The target was V-type ATP synthase subunit E, or a domain of it: MTKLLTEATSALNTSDVIVYTNSKDKDVVQSAVSNMSGAELSSDLIDCMGGVKVTSKDGSMSFDNTIDARIELLKPLIRKDIAAQFNLGN

The starting design was a minibinder of 92 residues: HNNSAFSANVSSRAVKRVVVNFIKKFEDYFHSKEQLLEAFSILEEFTIEVLKEYGVSDEALQIVRNFFNDIRKKLEEAGSLEEALKFIESLQ

Computed backbone of the complex, before any changes:
Amino acid sequence: MTKLLTEATSALNTSDVIVYTNSKDKDVVQSAVSNMSGAELSSDLIDCMGGVKVTSKDGSMSFDNTIDARIELLKPLIRKDIAAQFNLGN
Amino acid sequence: HNNSAFSANVSSRAVKRVVVNFIKKFEDYFHSKEQLLEAFSILEEFTIEVLKEYGVSDEALQIVRNFFNDIRKKLEEAGSLEEALKFIESLQ
């Protein structure tokens, strides 16, 4: 969890952030957030499989570091790997 | 028949490599075995969809599903996320 939060604060170039997660992961994310200066966990939940969505406290920027978002981003690469491993030529 | 048996051997290796390559992209994202199993199920469904687009037969698709199910059972038997990830790493 800490790595996902650090990636988000680096991408946003600020440690002053609001973190969003799902109801199931709330306690795990709260533990990680409590170790970070300038970060706070929102009481507003998002619908995701896991990971976090992070917004700058001024509301100007956000970074979606959810598992759901990563799967969608990687689908073209995963499709290419499937085709290669199963020998599915063009 | 013989082609199906040969395809099964290729399918076993292909499934293992697809799973390993996928999970490596997410190891830092998982904090529970439940999340791993959810992501694994998405990978299986996506793999079947891609194979269908390439015209893979229903019989071959079922062989691929069986290999995914074998791996899923091992992940479910693992006592922790760490054990499940070590099992996936061993598939290389």
């Amino acid at each position: 969890m800490t790595k996902l939060l650090t990636e988000a604060t680096s991408a946003l170039n600020t440690s002053d952030v609001i973190v969003y997660t799902n109801s199931k992961d709330k306690d795990v994310v709260q533990s990680a957030v409590s170790n970070m200066s300038g970060a706070e966990l929102s009481s507003d939940l998002i619908d995701c499989m896991g990971g976090v969505k992070v917004t700058s406290k001024d509301g100007s920027m956000s970074f979606d570091n959810t598992i759901d978002a990563r799967i969608e981003l990687l689908k073209p690469l995963i499709r290419k790997d499937i085709a290669a491993q199963f020998n599915l030529g063009n | 028949h013989n082609n199906s048996a040969f395809s099964a051997n290729v399918s076993s290796r292909a499934v293992k490599r697809v799973v390993v390559n996928f999970i490596k992209k997410f190891e830092d994202y998982f904090h529970s075995k439940e999340q791993l199993l959810e992501a694994f199920s998405i990978l299986e469904e996506f793999t079947i969809e891609v194979l269908k687009e390439y015209g893979v037969s229903d019989e071959a698709l079922q062989i691929v599903r069986n290999f995914f199910n074998d791996i899923r059972k091992k992940l479910e038997e693992a006592g922790s996320l760490e054990e499940a990830l070590k099992f996936i790493e061993s598939l290389q």

The site centred on a helical stretch of the target, where I67, I71, L74, I78, I82 and F86 offered nonpolar surface among the charged R70, K75, R79 and D81. Target K3, L4, K24, D25 and M49 lay toward the I67 end. The binder met this surface mainly with its first two helices and the loop between them. All structures and outcomes here were computed, and no experiment supports them. Each step mutated the template, the best design up to that point, and was judged against it.

The first step combined A14→V and A39→R, and computed binding went down sharply. In the first helix, V14 kept alanine's contacts with target Q85 and F86. In the second, R39 reached target I67 and hydrogen-bonded to the backbone of target M49, while binder K25, F30 and H31 lost interactions. The larger side chains may have disturbed the fit, though neither could be blamed individually.

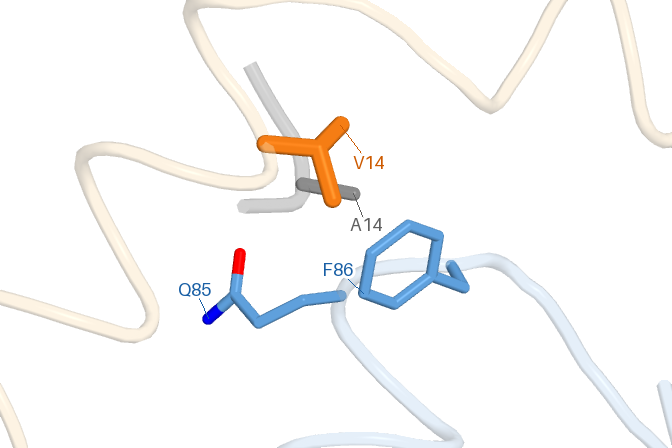
A14→V beside target Q85 and F86, with the old side chain gray, the new one orange and target residues blue. Only one of the repeated predictions is pictured each time, with dashes for its possible hydrogen bonds; a bond that most other predictions lack is treated as absent in the text.

A14→Q alone was predicted to be tolerated. Glutamine stayed against target F86 and hydrogen-bonded to the backbone of target Q85, but binder H31 lost its hold on target D25. With no net gain, the template was retained.

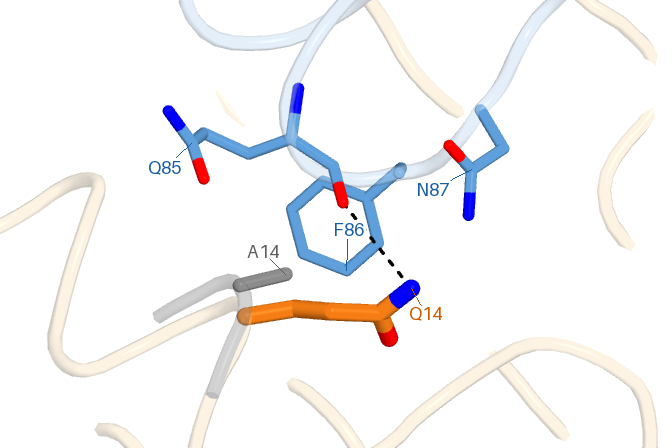
A14→Q with target Q85, F86 and N87.

K25→R, in the first helix, also left predicted affinity about level. Lysine had rested on target L74 and made a backbone hydrogen bond with target R70, whereas arginine only grazed target L74 and L77. Those lysine contacts were apparently dispensable.

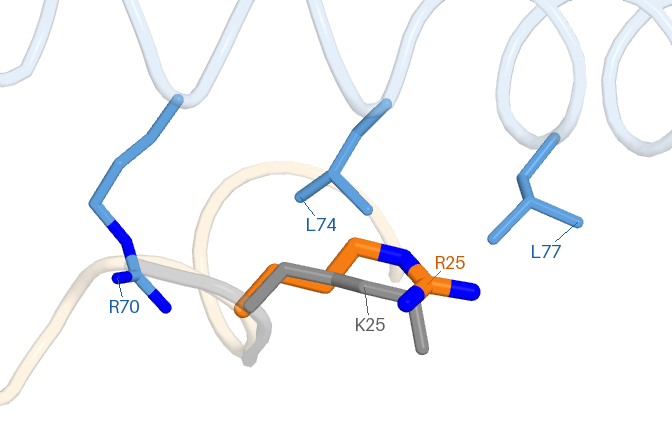
K25→R with target R70, L74 and L77.

A step joining A14→L, V15→L, E38→S and L51→K ranked far lower. Binder L14 left target F86 for N90, L15 brushed target Q85, and S38 stayed on target M49. K51, in the second helix, hydrogen-bonded to target Q85 but brought a charge against target I82 and F86, a plausible cost on so nonpolar a surface. Binder R17, V18 and N21 also lost packing.

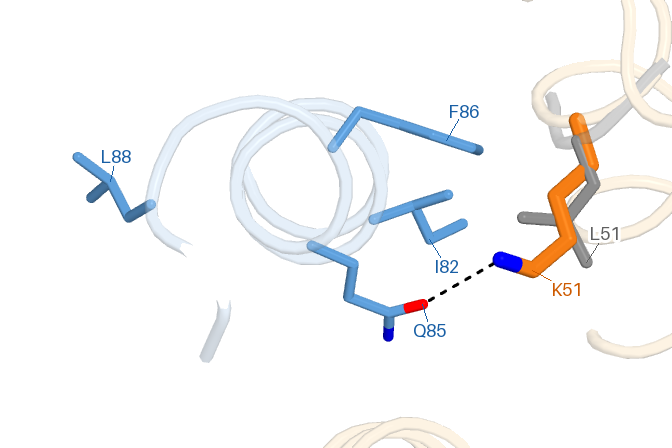
L51→K with target I82, Q85, F86 and L88.

Together, K25→A, Q35→S, A39→P and F46→R were predicted to be damaging, and the binder shifted on the target. A25 lost contact, S35 gave up a hydrogen bond to target D25, and P39 touched target M49 and I67 but placed a proline within a helix. Binder F46 had spanned target K75, I78, R79 and I82, of which arginine kept only K75. A cation probably suited this patch of hydrocarbon and basic groups poorly, although the other mutations offered explanations too.

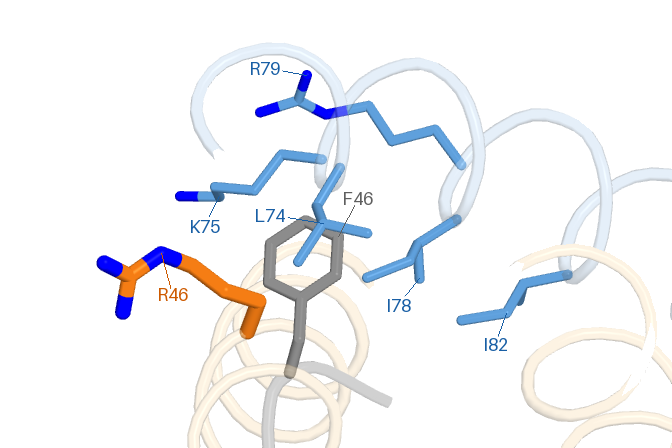
F46→R with target L74, K75, I78, R79 and I82.

With S4→G, F6→L, S12→P and L51→M, computed binding was essentially unchanged. The first three lay near the binder's N-terminus, without stable target contacts. M51 preserved leucine's packing on target F86 and extended to target L88, as might be expected of another flexible, nonpolar side chain. The starting design remained the template.

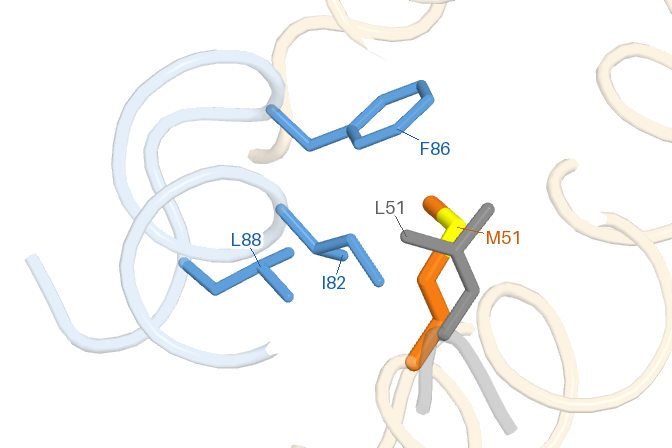
L51→M with target I82, F86 and L88.

Predicted affinity was higher after F26→I and E38→M, and both were carried forward. In the first helix, I26 kept the phenyl ring's contacts with target R70, I71 and L74 while giving up target I67. In the second, M38 replaced a carboxylate against target M49 with a thioether, a closer chemical match. Better fit, rather than additional contacts, may explain the gain, which belonged to the pair.

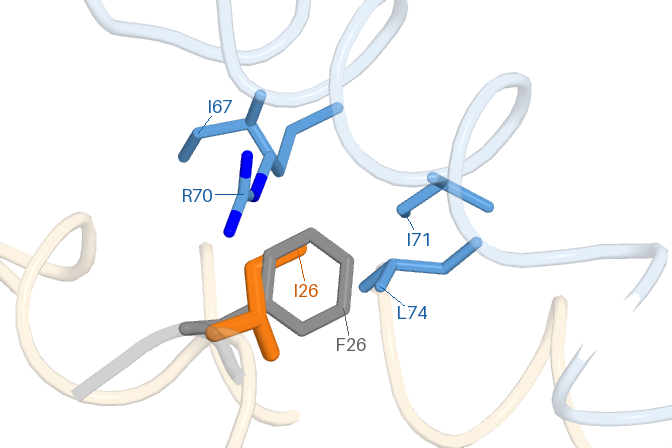
F26→I with target I67, R70, I71 and L74.

The combination of V15→I, N21→A, F30→I and L51→F ranked lower. Binder I15 gained packing on target F86, and F51 covered target I82, F86 and L88. However, A21 could not hydrogen-bond to target D81, and loop residue I30 lost the contact that phenylalanine had made with target I67. Binder I26 and F46 also shed contacts, so added bulk around target F86 seemed insufficient to offset losses elsewhere.

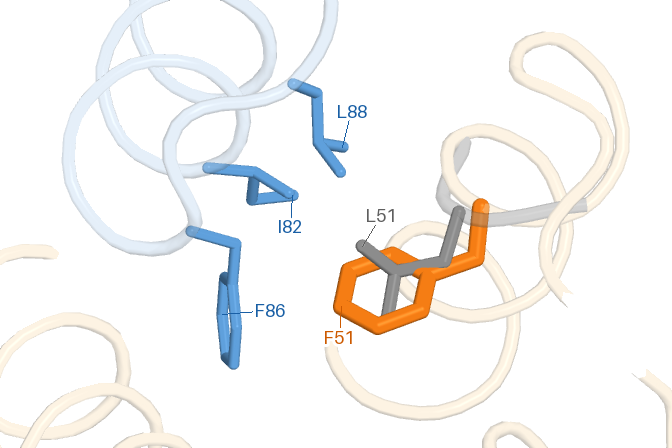
L51→F with target I82, F86 and L88.

N3→Q, F6→L, V15→I and N21→Y were predicted to be tolerated as a set, and the template stood. Binder Q3 stayed clear of the target, while L6 lost a contact with target F86 and I15 gained one. Y21 exchanged the hydrogen bond to target D81 for packing on target I78 and D81. Unlike alanine, tyrosine may have been large enough to compensate for the missing bond.

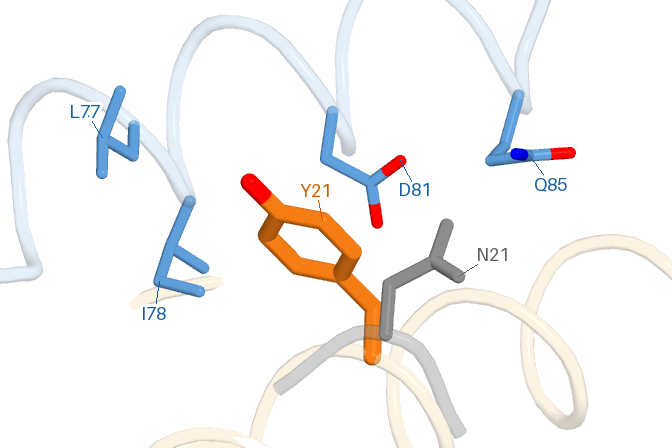
N21→Y with target L77, I78, D81 and Q85.

Computed binding went up with Y29→M, which entered the template. At the end of the first helix, tyrosine had lain against target L4, N65, I67 and R70. Methionine retained these partners and added target T66, and nearby binder H31 gained a hydrogen bond to the backbone of target M1. This isolated mutation suggested that a flexible nonpolar chain fitted the recess better than a rigid phenol.

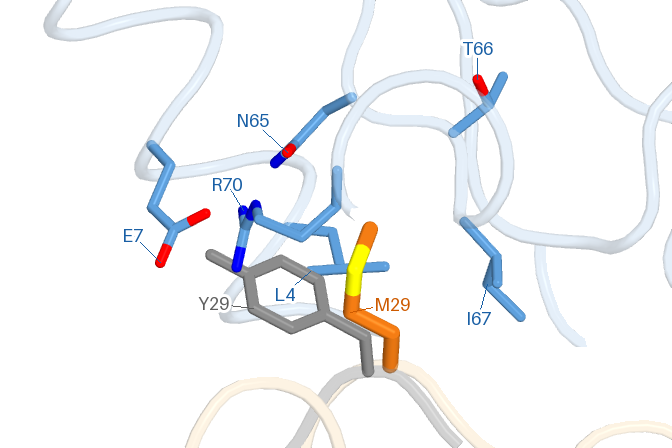
Y29→M with target L4, E7, N65, T66, I67 and R70.

Predicted affinity was lower for N2→T, I26→E, D28→E and E53→D. Binder T2 made no lasting contact, and E28 and D53 preserved salt bridges with target K3 and R79, respectively. E26 formed a new salt bridge with target R70 but left target I71, while binder M29 withdrew from target N65 and T66. The ion pair may not have repaid the cost of putting a charge where isoleucine had packed.

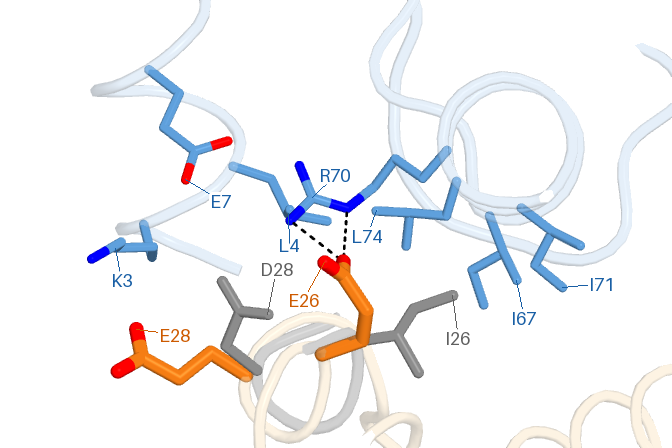
I26→E and D28→E with target K3, E7, R70, I71 and L74.

The step comprising V18→M, F22→Y, D28→K and V50→T was predicted to be damaging. Binder M18 moved from target Q85 to F86 while keeping I82. Y22 and T50 retained their predecessors' partners but brought hydroxyl groups to the surface around target I71, I78 and I82. K28 traded a salt bridge with target K3 for one with target E7, and approached the like charge of target R70. Binder N21 also lost target D81, leaving several possible causes.

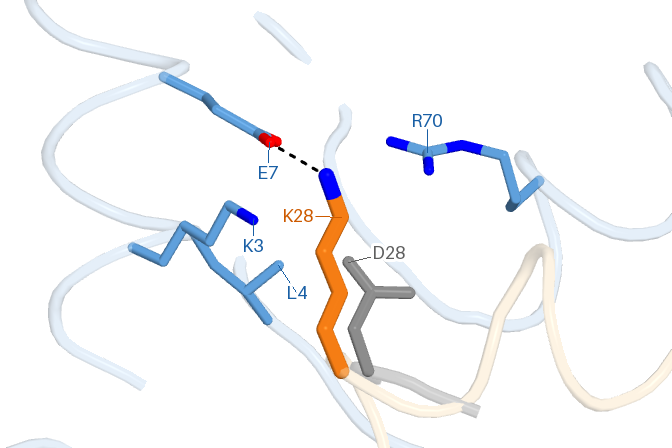
D28→K with target K3, L4, E7 and R70.

R17→A, K25→R, D28→L and E53→D left the ranking much as it was and were not adopted. Binder A17 still touched target Q85, R25 still lay on target L74, and D53 still paired with target R79. L28 gave up the salt bridge with target K3 but also removed an acid from beside target E7, so attraction and repulsion may have roughly cancelled.

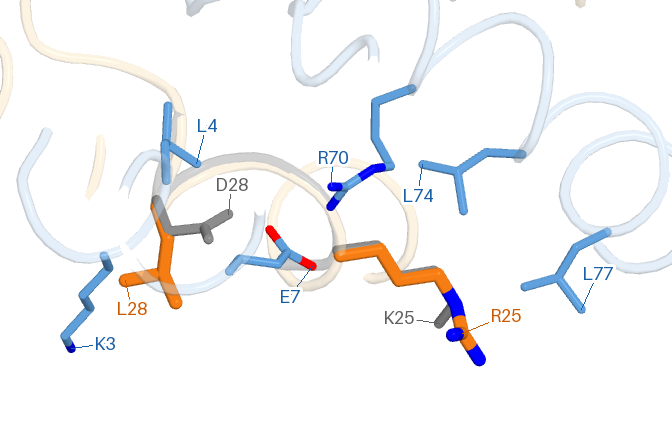
K25→R and D28→L with target K3, E7, R70, L74 and L77.

F67→Q, in the binder's third helix, made no appreciable difference to computed binding. Neither side chain made a stable contact with the target, and phenylalanine was kept.

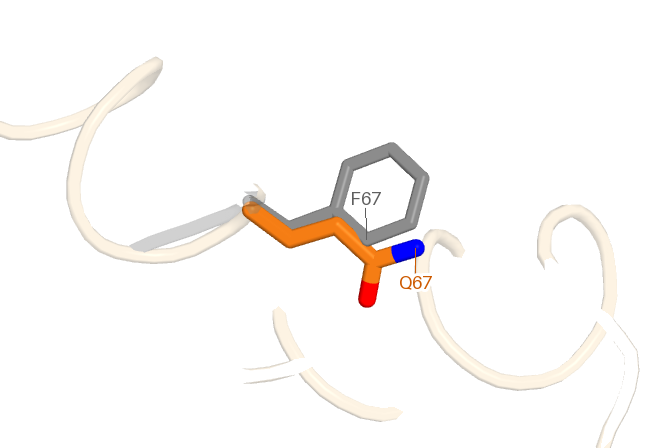
F67→Q in the binder, with no target residue near enough to be drawn.

A14→Q, H31→Q, I42→T and D58→K together were predicted to be advantageous, and all joined the template. Binder Q14 again hydrogen-bonded to the backbone of target Q85. Loop residue Q31 kept histidine's packing on target M1 without its hydrogen bond, T42 kept isoleucine's contacts with target M49 and I71, and K58 lay away from the interface. Binder L51 gained target I82, but the contacts did not clearly explain the improvement.

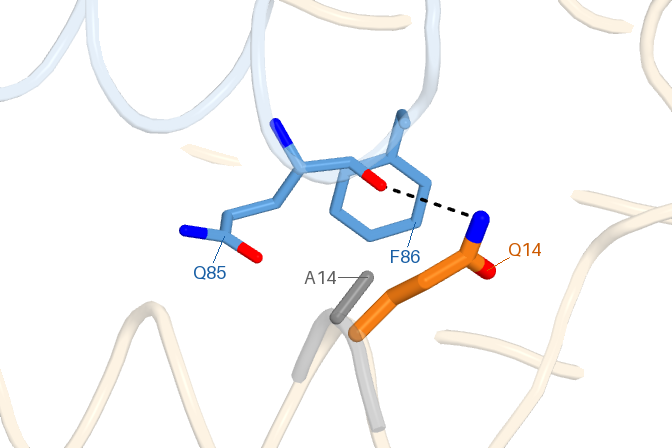
A14→Q with target Q85 and F86.

The reversal Q14→A ranked about the same. Alanine packed on target Q85 and F86 without the backbone hydrogen bond. Glutamine stayed in the template, but its neutrality in both directions suggested that the preceding gain arose among the other three mutations.

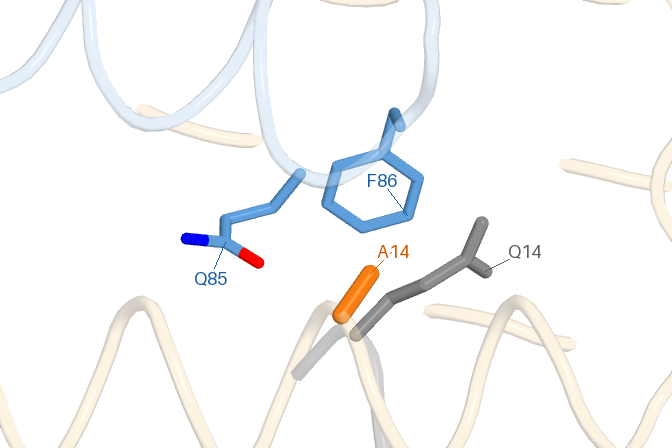
Q14→A with target Q85 and F86.

When Q14→A was combined with K25→L, I26→L and M29→Y, computed binding went down. Binder A14 packed as it just had, L25 added target L77 to its contact with L74, and L26 kept isoleucine's partners. Y29 hydrogen-bonded to target E7 and R70 but lost target N65, T66 and I67. This agreed with the earlier preference for methionine, although the leucines may have contributed.

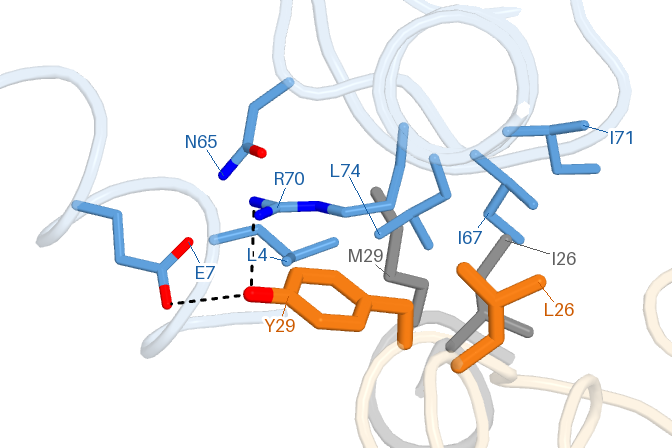
M29→Y and I26→L with target L4, E7, N65, I67, R70, I71 and L74.

F46→Y and E53→K, both in the second helix, were predicted to be tolerated and were not retained. Y46 lost target I82 but stayed on target K75, I78 and R79, adding a hydrogen bond to the K75 backbone. K53 abandoned the salt bridge with target R79, which therefore appeared inessential, at least alongside tyrosine.

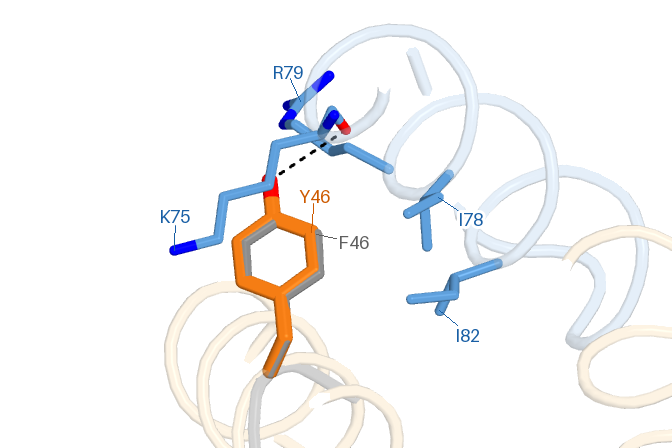
F46→Y with target K75, I78, R79 and I82.

The best design carried A14→Q, F26→I, Y29→M, H31→Q, E38→M, I42→T and D58→K. It ranked far higher than the starting design, and its interface was predicted with confidence: HNNSAFSANVSSRQVKRVVVNFIKKIEDMFQSKEQLLMAFSTLEEFTIEVLKEYGVSKEALQIVRNFFNDIRKKLEEAGSLEEALKFIESLQ

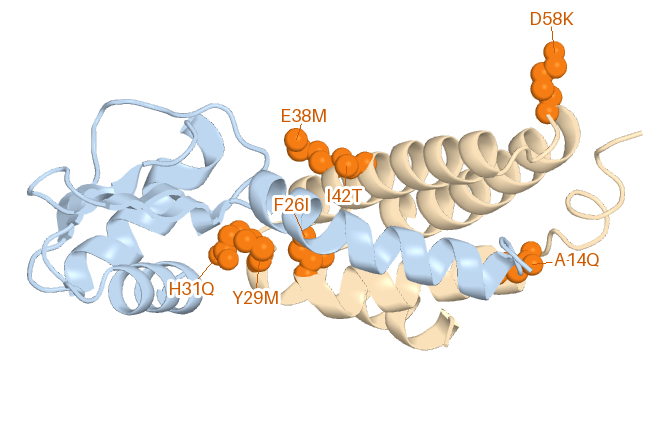
The final complex, with the target pale blue, the binder pale orange and side chains that differ from the start as orange spheres.

The predictions favored a binder that covered the target's nonpolar strip with well-fitted, largely uncharged side chains. The clearest preference was for methionine over tyrosine at binder position 29, against target L4 and N65 through I67. Binder I26 on target R70, I71 and L74 and binder M38 on target M49 were favored as a pair. Binder F22 and an aromatic ring at 46 covered target I78, while binder V18, V50 and leucine or methionine at 51 covered the region of target I82 and F86. Binder F30 and Q35 held target I67, with Q35 also bonding to target D25.

The polar margins were more permissive in the models: binder position 14 accepted alanine or glutamine, 21 accepted asparagine or tyrosine, and the salt bridges from 28 and 53 could be given up. The predictions argued against charges at binder positions 26, 46 and 51, arginine or proline at 39, and valine or leucine at 14, although each of these was seen only alongside other mutations. An added hydrogen bond or salt bridge did not reliably raise predicted affinity, particularly when packing was lost with it.